Reshaping a nanobody loop against a rotifer SH3b domain

The target is an SH3b domain-containing protein from Rotaria, a genus of rotifers, and the sequence used here may be only one domain of it. The binder is a nanobody of 125 residues. Every structure and every outcome below is computed; nobody has measured binding for any of these designs, so the verdicts are predictions. Residue numbers simply count along each chain as shown, rather than following an antibody numbering scheme.

Target sequence: MATYAKAGTVYCSGGANVRSCSSTSCSIVSYVVAGNSYPSDCYVIGSSVTIGGSTKATWYRLNLKAGGKGYVSAHYCSGNVGKC

Starting nanobody sequence: DVQLVESGGGLVNPGGSLRLSCAASGRTFSKATMGWFRQAPGKEREFVVAITSKGKTTDAVSLEGRFTISRDNAKNTVYLQINSLRPEDTAVYYCASALYDFYENVKEEHEYAYWGQGTLVTVSS

In silico complex, binder last:
Amino acid sequence: MATYAKAGTVYCSGGANVRSCSSTSCSIVSYVVAGNSYPSDCYVIGSSVTIGGSTKATWYRLNLKAGGKGYVSAHYCSGNVGKC
Amino acid sequence: DVQLVESGGGLVNPGGSLRLSCAASGRTFSKATMGWFRQAPGKEREFVVAITSKGKTTDAVSLEGRFTISRDNAKNTVYLQINSLRPEDTAVYYCASALYDFYENVKEEHEYAYWGQGTLVTVSS
């Protein structure tokens, strides 16, 4: 039986880099602007990001305007999308 | 196509001053946060100072305000003024540019998309 991730929109409360994979070691391919929303098809668990003592490993996979996918840490964005 | 080229490094006496330049080409960085980092021999690269597109600066508290960043958007150039030089300031100094103007993570080197090759500053002991 096939299952599909729930797509949706993520809202970004902070500006952040969008990366080619779900780690801060991955190439920066784009960015999000604080206060904007972005289309996302799913999330993954990737490298942990710690900011101000808070650690999150969730990365939202965004559908890029130019095509392809990018990843942004859940520290900066939130949304109701399913796991990839 | 995108380059950051640092210049102005050299040998200086303790207590002296030095001004480093970072000339950017291949892209206009007037809308991006720019930063300076340094790496002393045998140490990890560390944050020195950053400046946003609107001129707001953040510096490493441990450097006691001796390091001042400025930018000249017309020349696509960023400067680092280093005062009251000490032997422990000996390092390779790197210029870095973000893709985007941000404040929260300016000290994190993995947030910067472009890097120069560095310029060596040596402070005699």

In the starting model, the nanobody reaches the target with its long third loop, CDR3. Binder residue L99 rests against target residues I28 and Y31, and its neighbor Y100 lies against G15, Y31 and V33. Further along, N105 hydrogen-bonds to Y76. The backbone of H110 hydrogen-bonds to R19 while the residue also touches T24, and E111 holds N17 twice, once through its backbone and once through its side chain. On the target, N17, R19 and Y31 sit in strands, while G15, T24, I28 and Y76 sit in loops. Each variant below is built from the best design so far and compared with it.

The opening variant carries two changes in CDR3, Y100I and Y112K. Together they are predicted to make the nanobody bind the target worse, so the start stays in place. Y100 had been lying against G15, Y31 and V33, while Y112 only grazed I28. The model finds no reliable placement for the double variant, so its new contacts can't be read. Both changes remove an aromatic ring, which may be part of the cost, but the pair can't say which one matters more.

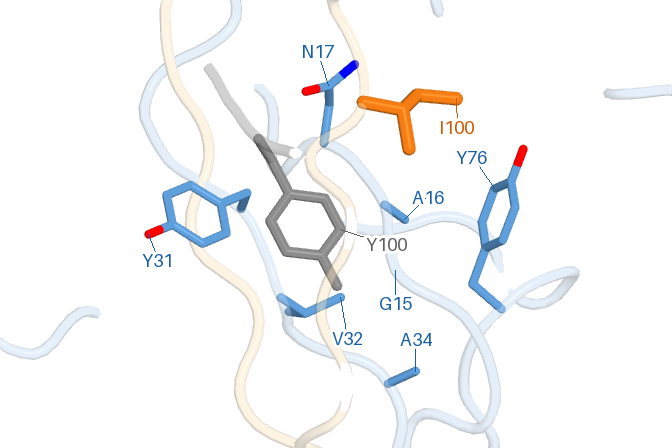
Y100I, with the old side chain in gray, the new one in orange and target residues including G15, A16, N17 and Y31 in blue; the variant is laid onto the earlier design's pose. These views use one predicted model apiece and draw its polar contacts as dashes; the discussion ignores those that don't recur across predictions.

Next comes L99V, a trim of one hydrophobic side chain to a smaller one. On predicted binding, the variant underperforms the best design so far, and L99 is kept. That leucine sits against I28 and Y31 on the target. Valine is just as greasy but shorter, so it probably covers less of that surface, though the model offers no dependable pose in which to check.

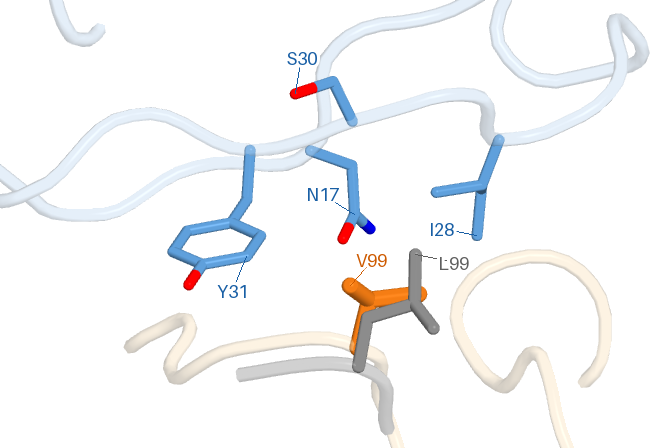
L99V, shown with target residues N17, I28, S30 and Y31.

The following variant swaps a charged residue for a hydrophobic one, E108V. The change is predicted to be favorable for this target, and V108 is carried forward in the new best design. Neither the old glutamate nor the new valine has a lasting contact with the target here. What does change is nearby: the side chain of Y100 gains a hydrogen bond to the backbone of G15. Losing a negative charge may help the loop settle, but the contacts alone don't establish that.

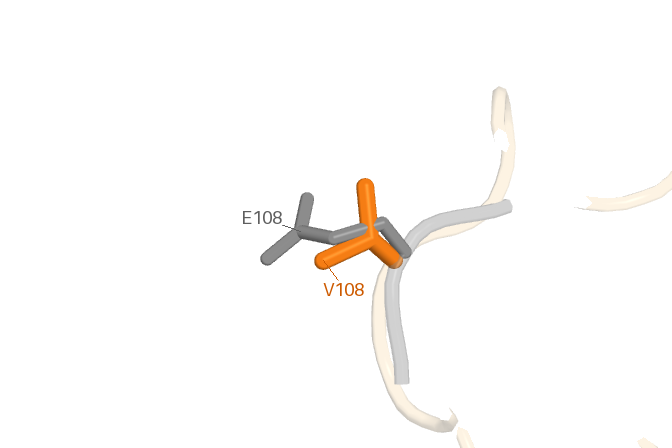
E108V, where no target residue is close enough to be drawn.

A113L puts a much larger side chain near the end of the loop. Next to the best design so far, this variant is predicted to bind the target far worse, and A113 stays. The alanine makes only slight contact with I28. Leucine's extra bulk may be hard to fit in at this position, though without a trustworthy pose for the variant that remains a guess.

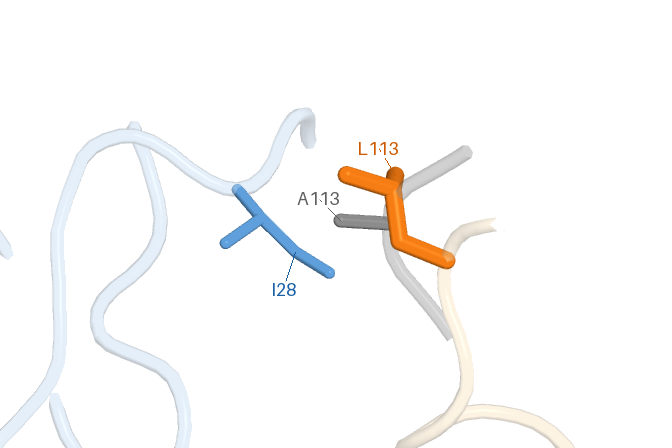
A113L, shown with target residue I28.

Y100I now appears by itself, on the design that carries V108. The bottom line is poorer predicted binding, and Y100 is kept. The tyrosine's side chain hydrogen-bonds to the backbone of G15 and covers G15, A16, N17 and Y31. Isoleucine keeps only G15 and Y31, and L99 next door loses its contact with S30. The likely reason is that isoleucine has neither the flat ring nor the hydroxyl. This also suggests that the change at 100 contributed to the poor showing of the earlier pair.

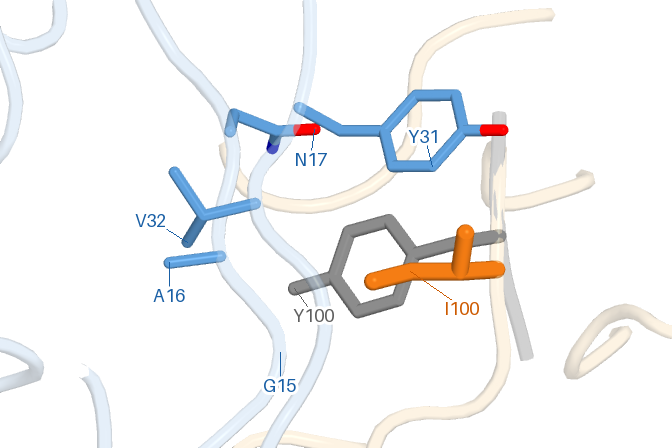
Y100I on its own, shown with target residues G15, A16, N17, Y31 and V32.

E111A cuts a charged side chain back to a methyl group. It seems that this variant binds the target less strongly than the best design so far, as far as the model can tell, and E111 remains. The glutamate bonds to N17 through both its backbone and its side chain. Alanine can't supply the side-chain bond and offers little surface in exchange, which plausibly explains the loss, although the variant has no clear pose.

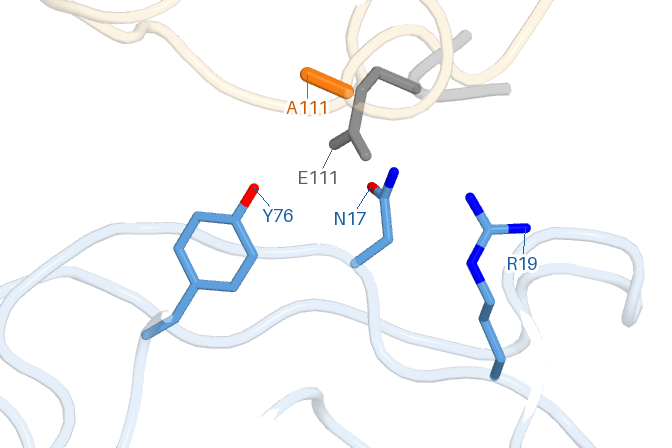
E111A, shown with target residues N17, R19 and Y76.

At the same position, E111S keeps a polar group but on a much shorter side chain. The prediction is that it makes the nanobody bind the target far worse, so E111 stays again. The same pair of bonds to N17 is at stake. Serine can form hydrogen bonds, but it is probably too short to replace what glutamate does here. Once more, the model settles on no pose that would show what serine does instead.

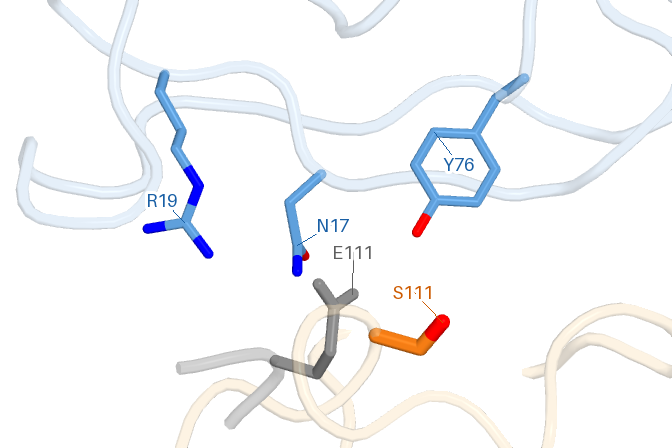
E111S, shown with target residues N17, R19 and Y76.

Y100G removes the side chain at position 100 altogether. In the predictions it falls far short of the best design so far, and Y100 is retained. Everything the tyrosine's side chain does, from the bond to the backbone of G15 to its cover over A16, N17 and Y31, has no counterpart in glycine. Glycine also makes a loop more flexible, and the model has no confident placement for this variant.

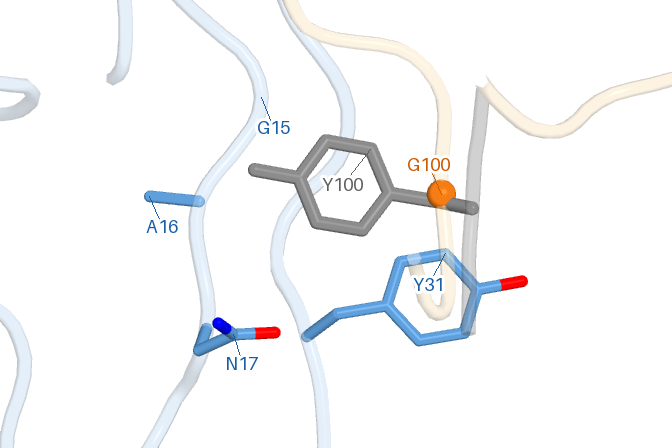
Y100G, shown with target residues G15, A16, N17 and Y31.

Y112L exchanges an aromatic side chain for an aliphatic one near the end of CDR3. For this target the change is predicted to be unfavorable, and Y112 stays. Both residues make only faint contact with I28, so the direct contacts don't explain the result. The whole pose shifts, however: N105 moves up against Y76, and H110 loses its hydrogen bond to R19. Y112 may matter more for holding the loop in shape than for touching the target.

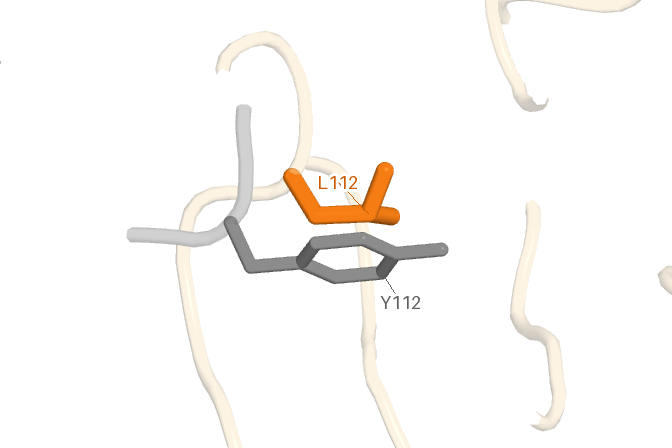
Y112L, where no target residue is close enough to be drawn.

E111L puts a greasy side chain of medium size where the glutamate was. Next to the best design so far, this variant is predicted to bind the target better, and L111 is carried forward. Both bonds from E111 to N17 disappear, and the leucine lies against A16 and Y76 instead. Its neighbor H110 takes up a backbone hydrogen bond to N17, a side-chain bond to Y76 and contact with I51, while giving up a bond to R19. L99 also lets go of I28 and S30. Leucine seems to have enough hydrophobic surface to repay the lost polar bonds, which alanine and serine lack.

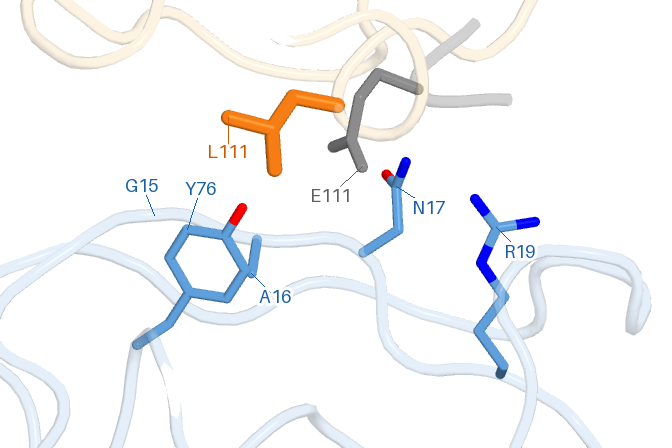
E111L, shown with target residues G15, A16, N17, R19 and Y76.

L111Y then tests a larger, aromatic side chain at that same spot. The bottom line is much poorer predicted binding, so L111 is kept. The tyrosine's backbone bonds to N17, but the contacts with A16 and Y76 are gone. The pose shifts too: L99 returns to I28, Y100 reaches V33 but leaves A16, F102 meets G15, and H110 loses both I51 and its bond to Y76. Tyrosine is probably too bulky for the place leucine occupies.

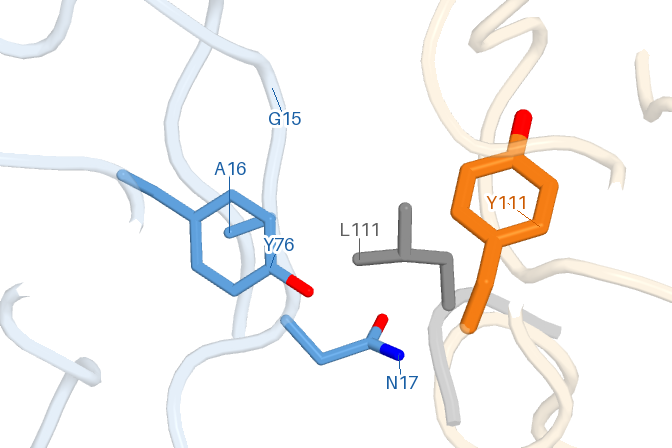
L111Y, shown with target residues G15, A16, N17 and Y76.

Y103F removes a single hydroxyl group from a tyrosine in the middle of the loop. It seems that the variant binds the target about as strongly as the best design so far, by the model's estimate, and Y103 is left in place. Neither side chain has a lasting contact with the target, which fits a hydroxyl that does little for binding.

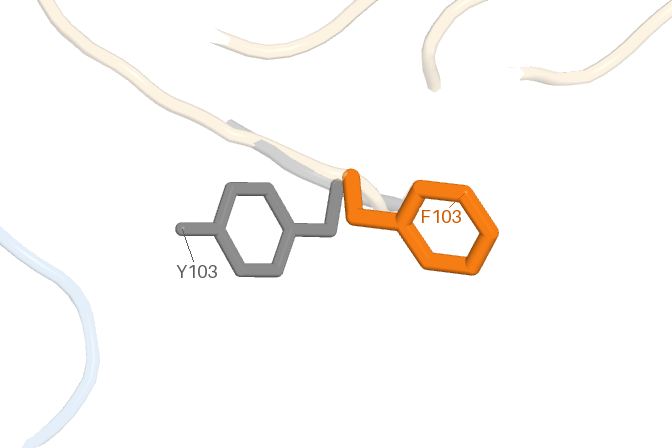
Y103F, where no target residue is close enough to be drawn.

The next variant places histidines at two tyrosine positions, Y100H and Y112H. The computed verdict is that the pair makes the nanobody bind the target far worse, and both tyrosines stay. H100 keeps Y31 but loses G15 and A16, while H112 loses the faint touches Y112 had with N17 and I28. In the shifted pose F102 now meets Y31, but H110 no longer rests on I51 or Y76. Histidine's ring is smaller and more polar than tyrosine's, which may suit these spots poorly, but the two changes can't be separated.

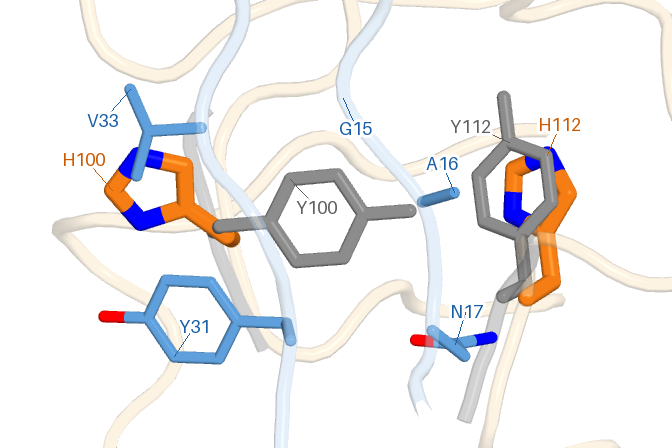
Y100H and Y112H, shown with target residues G15, A16, N17, Y31 and V33.

L99D puts a negative charge where a hydrophobic side chain lay against Y31. The variant underperforms the best design so far by a wide margin in the predictions, and L99 stays. The aspartate still touches Y31, so the contact list alone doesn't account for the drop. The likely cost is burying a charge against a largely hydrophobic neighbor.

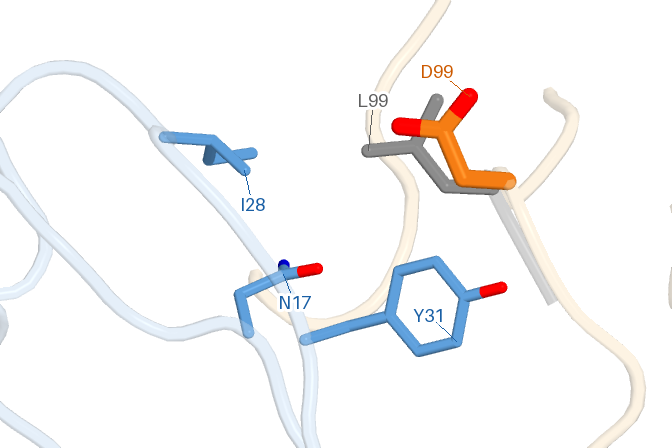
L99D, shown with target residues N17, I28 and Y31.

Y112D brings a small charged side chain to position 112. For this target, the change is predicted to be strongly unfavorable, and Y112 is kept. The tyrosine only brushes N17 and I28, so little direct contact is at risk. Aspartate lacks the ring and adds a charge, which may disturb the loop, but the model gives no firm pose to confirm it.

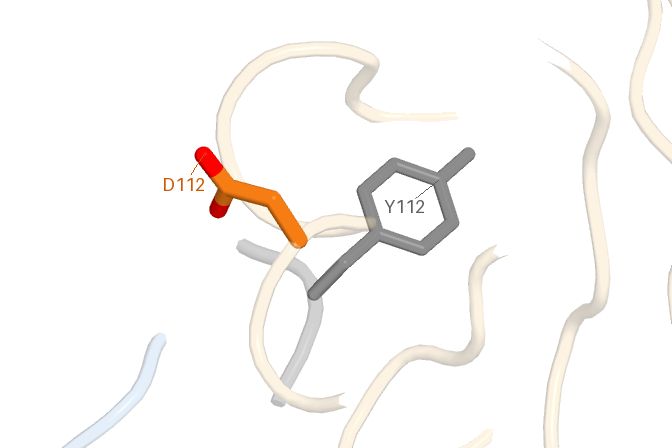
Y112D laid onto the earlier design's pose, where no target residue is close enough to be drawn.

V108A trims the valine that arrived earlier. Next to the best design so far, the variant is predicted to bind the target worse, and V108 remains. In the current design this valine rests against I51, whereas alanine only grazes I51 and Y76. The smaller side chain probably gives up useful hydrophobic contact.

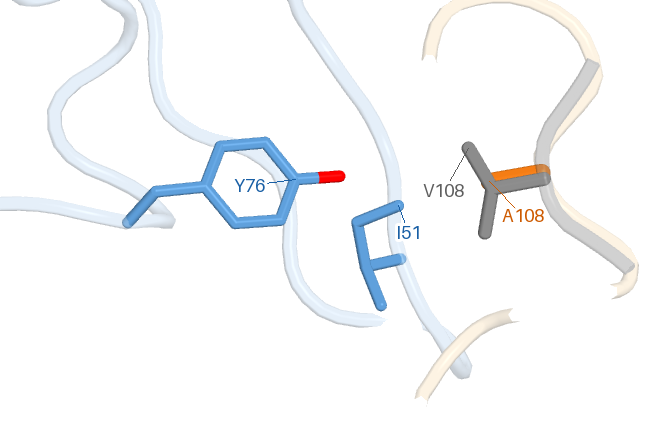
V108A, shown with target residues I51 and Y76.

Two changes come together again in Y100Q and N105V. The bottom line is much poorer predicted binding, and neither is kept. Y100 covers G15, A16 and Y31, while N105 makes only slight contact with Y76. Glutamine is polar and has no ring, so it is a doubtful stand-in for tyrosine, but the variant has no dependable pose and the share due to N105V is unknown.

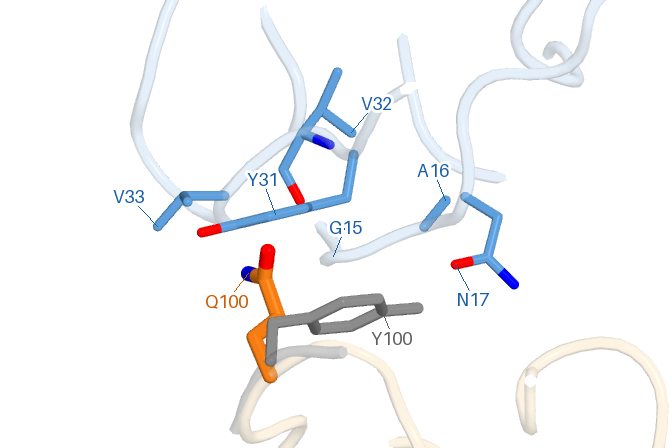
Y100Q laid onto the earlier design's pose, shown with target residues including G15, A16, N17 and Y31.

Another paired variant carries Y100F and E109S. It seems to bind the target far more strongly than the best design so far, according to the model, and both changes are carried forward. F100 lies against the same residues as Y100 did, G15, A16 and Y31, and neither E109 nor S109 has a lasting contact. The contacts therefore don't explain the size of the gain. Phenylalanine keeps the ring and is more hydrophobic, and serine removes a negative charge; either or both could help.

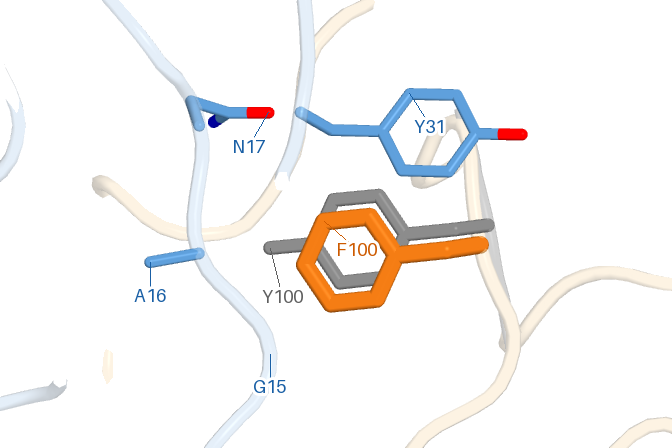
Y100F, shown with target residues G15, A16, N17 and Y31.

That variant is the overall best. It differs from the start by Y100F, E108V, E109S and E111L, and is predicted to bind far better than the start, with a confidently modelled interface.

Final nanobody sequence: DVQLVESGGGLVNPGGSLRLSCAASGRTFSKATMGWFRQAPGKEREFVVAITSKGKTTDAVSLEGRFTISRDNAKNTVYLQINSLRPEDTAVYYCASALFDFYENVKVSHLYAYWGQGTLVTVSS

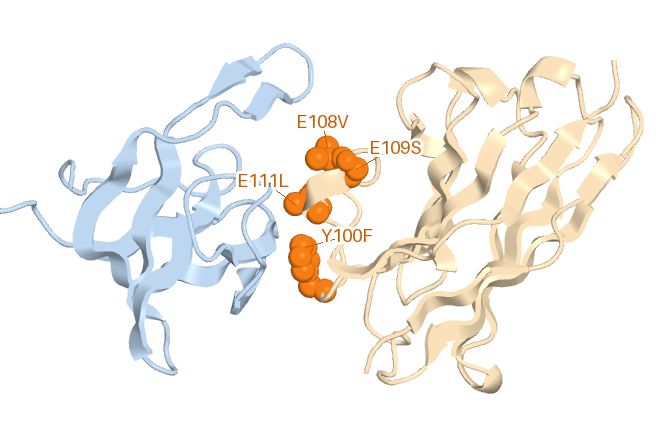
The whole final complex, with the target in pale blue, the binder in pale orange and the changed side chains as orange spheres.

What this target wants, as far as the predictions go, is a mostly hydrophobic CDR3 set against G15, A16, Y31, I51 and Y76. Position 100 favors a large aromatic side chain. Isoleucine and glycine both do worse than tyrosine there, and histidine and glutamine do worse in pairs. Phenylalanine looks best, although it arrived together with E109S. Position 99 favors leucine against Y31, with valine too small and aspartate a poor match. Position 111 favors leucine over glutamate, and alanine, serine and tyrosine all fall short, so both size and greasiness seem to count. Position 108 favors valine, ahead of both glutamate and alanine.

H110 was never changed, so its worth is untested, but in the final model it ties the loop together: its backbone bonds to N17 and R19, its side chain bonds to Y76, and it also touches T24 and I51. It is a sensible residue to leave alone. Y112 deserves the same caution despite its faint contacts, since every variant that replaced it is predicted to be worse, two of them with no other change. Position 113 appears to need a small residue, as leucine there does badly.

The things to avoid are a charge at 99 or 112, a shortened side chain at 99, 108 or 111, and the loss of the ring at 100. A lost hydrogen bond is not always a loss overall, since leucine at 111 gives up two and is still predicted to come out ahead. Position 103 tolerates the loss of its hydroxyl, while the separate effects of N105V and E109S remain open.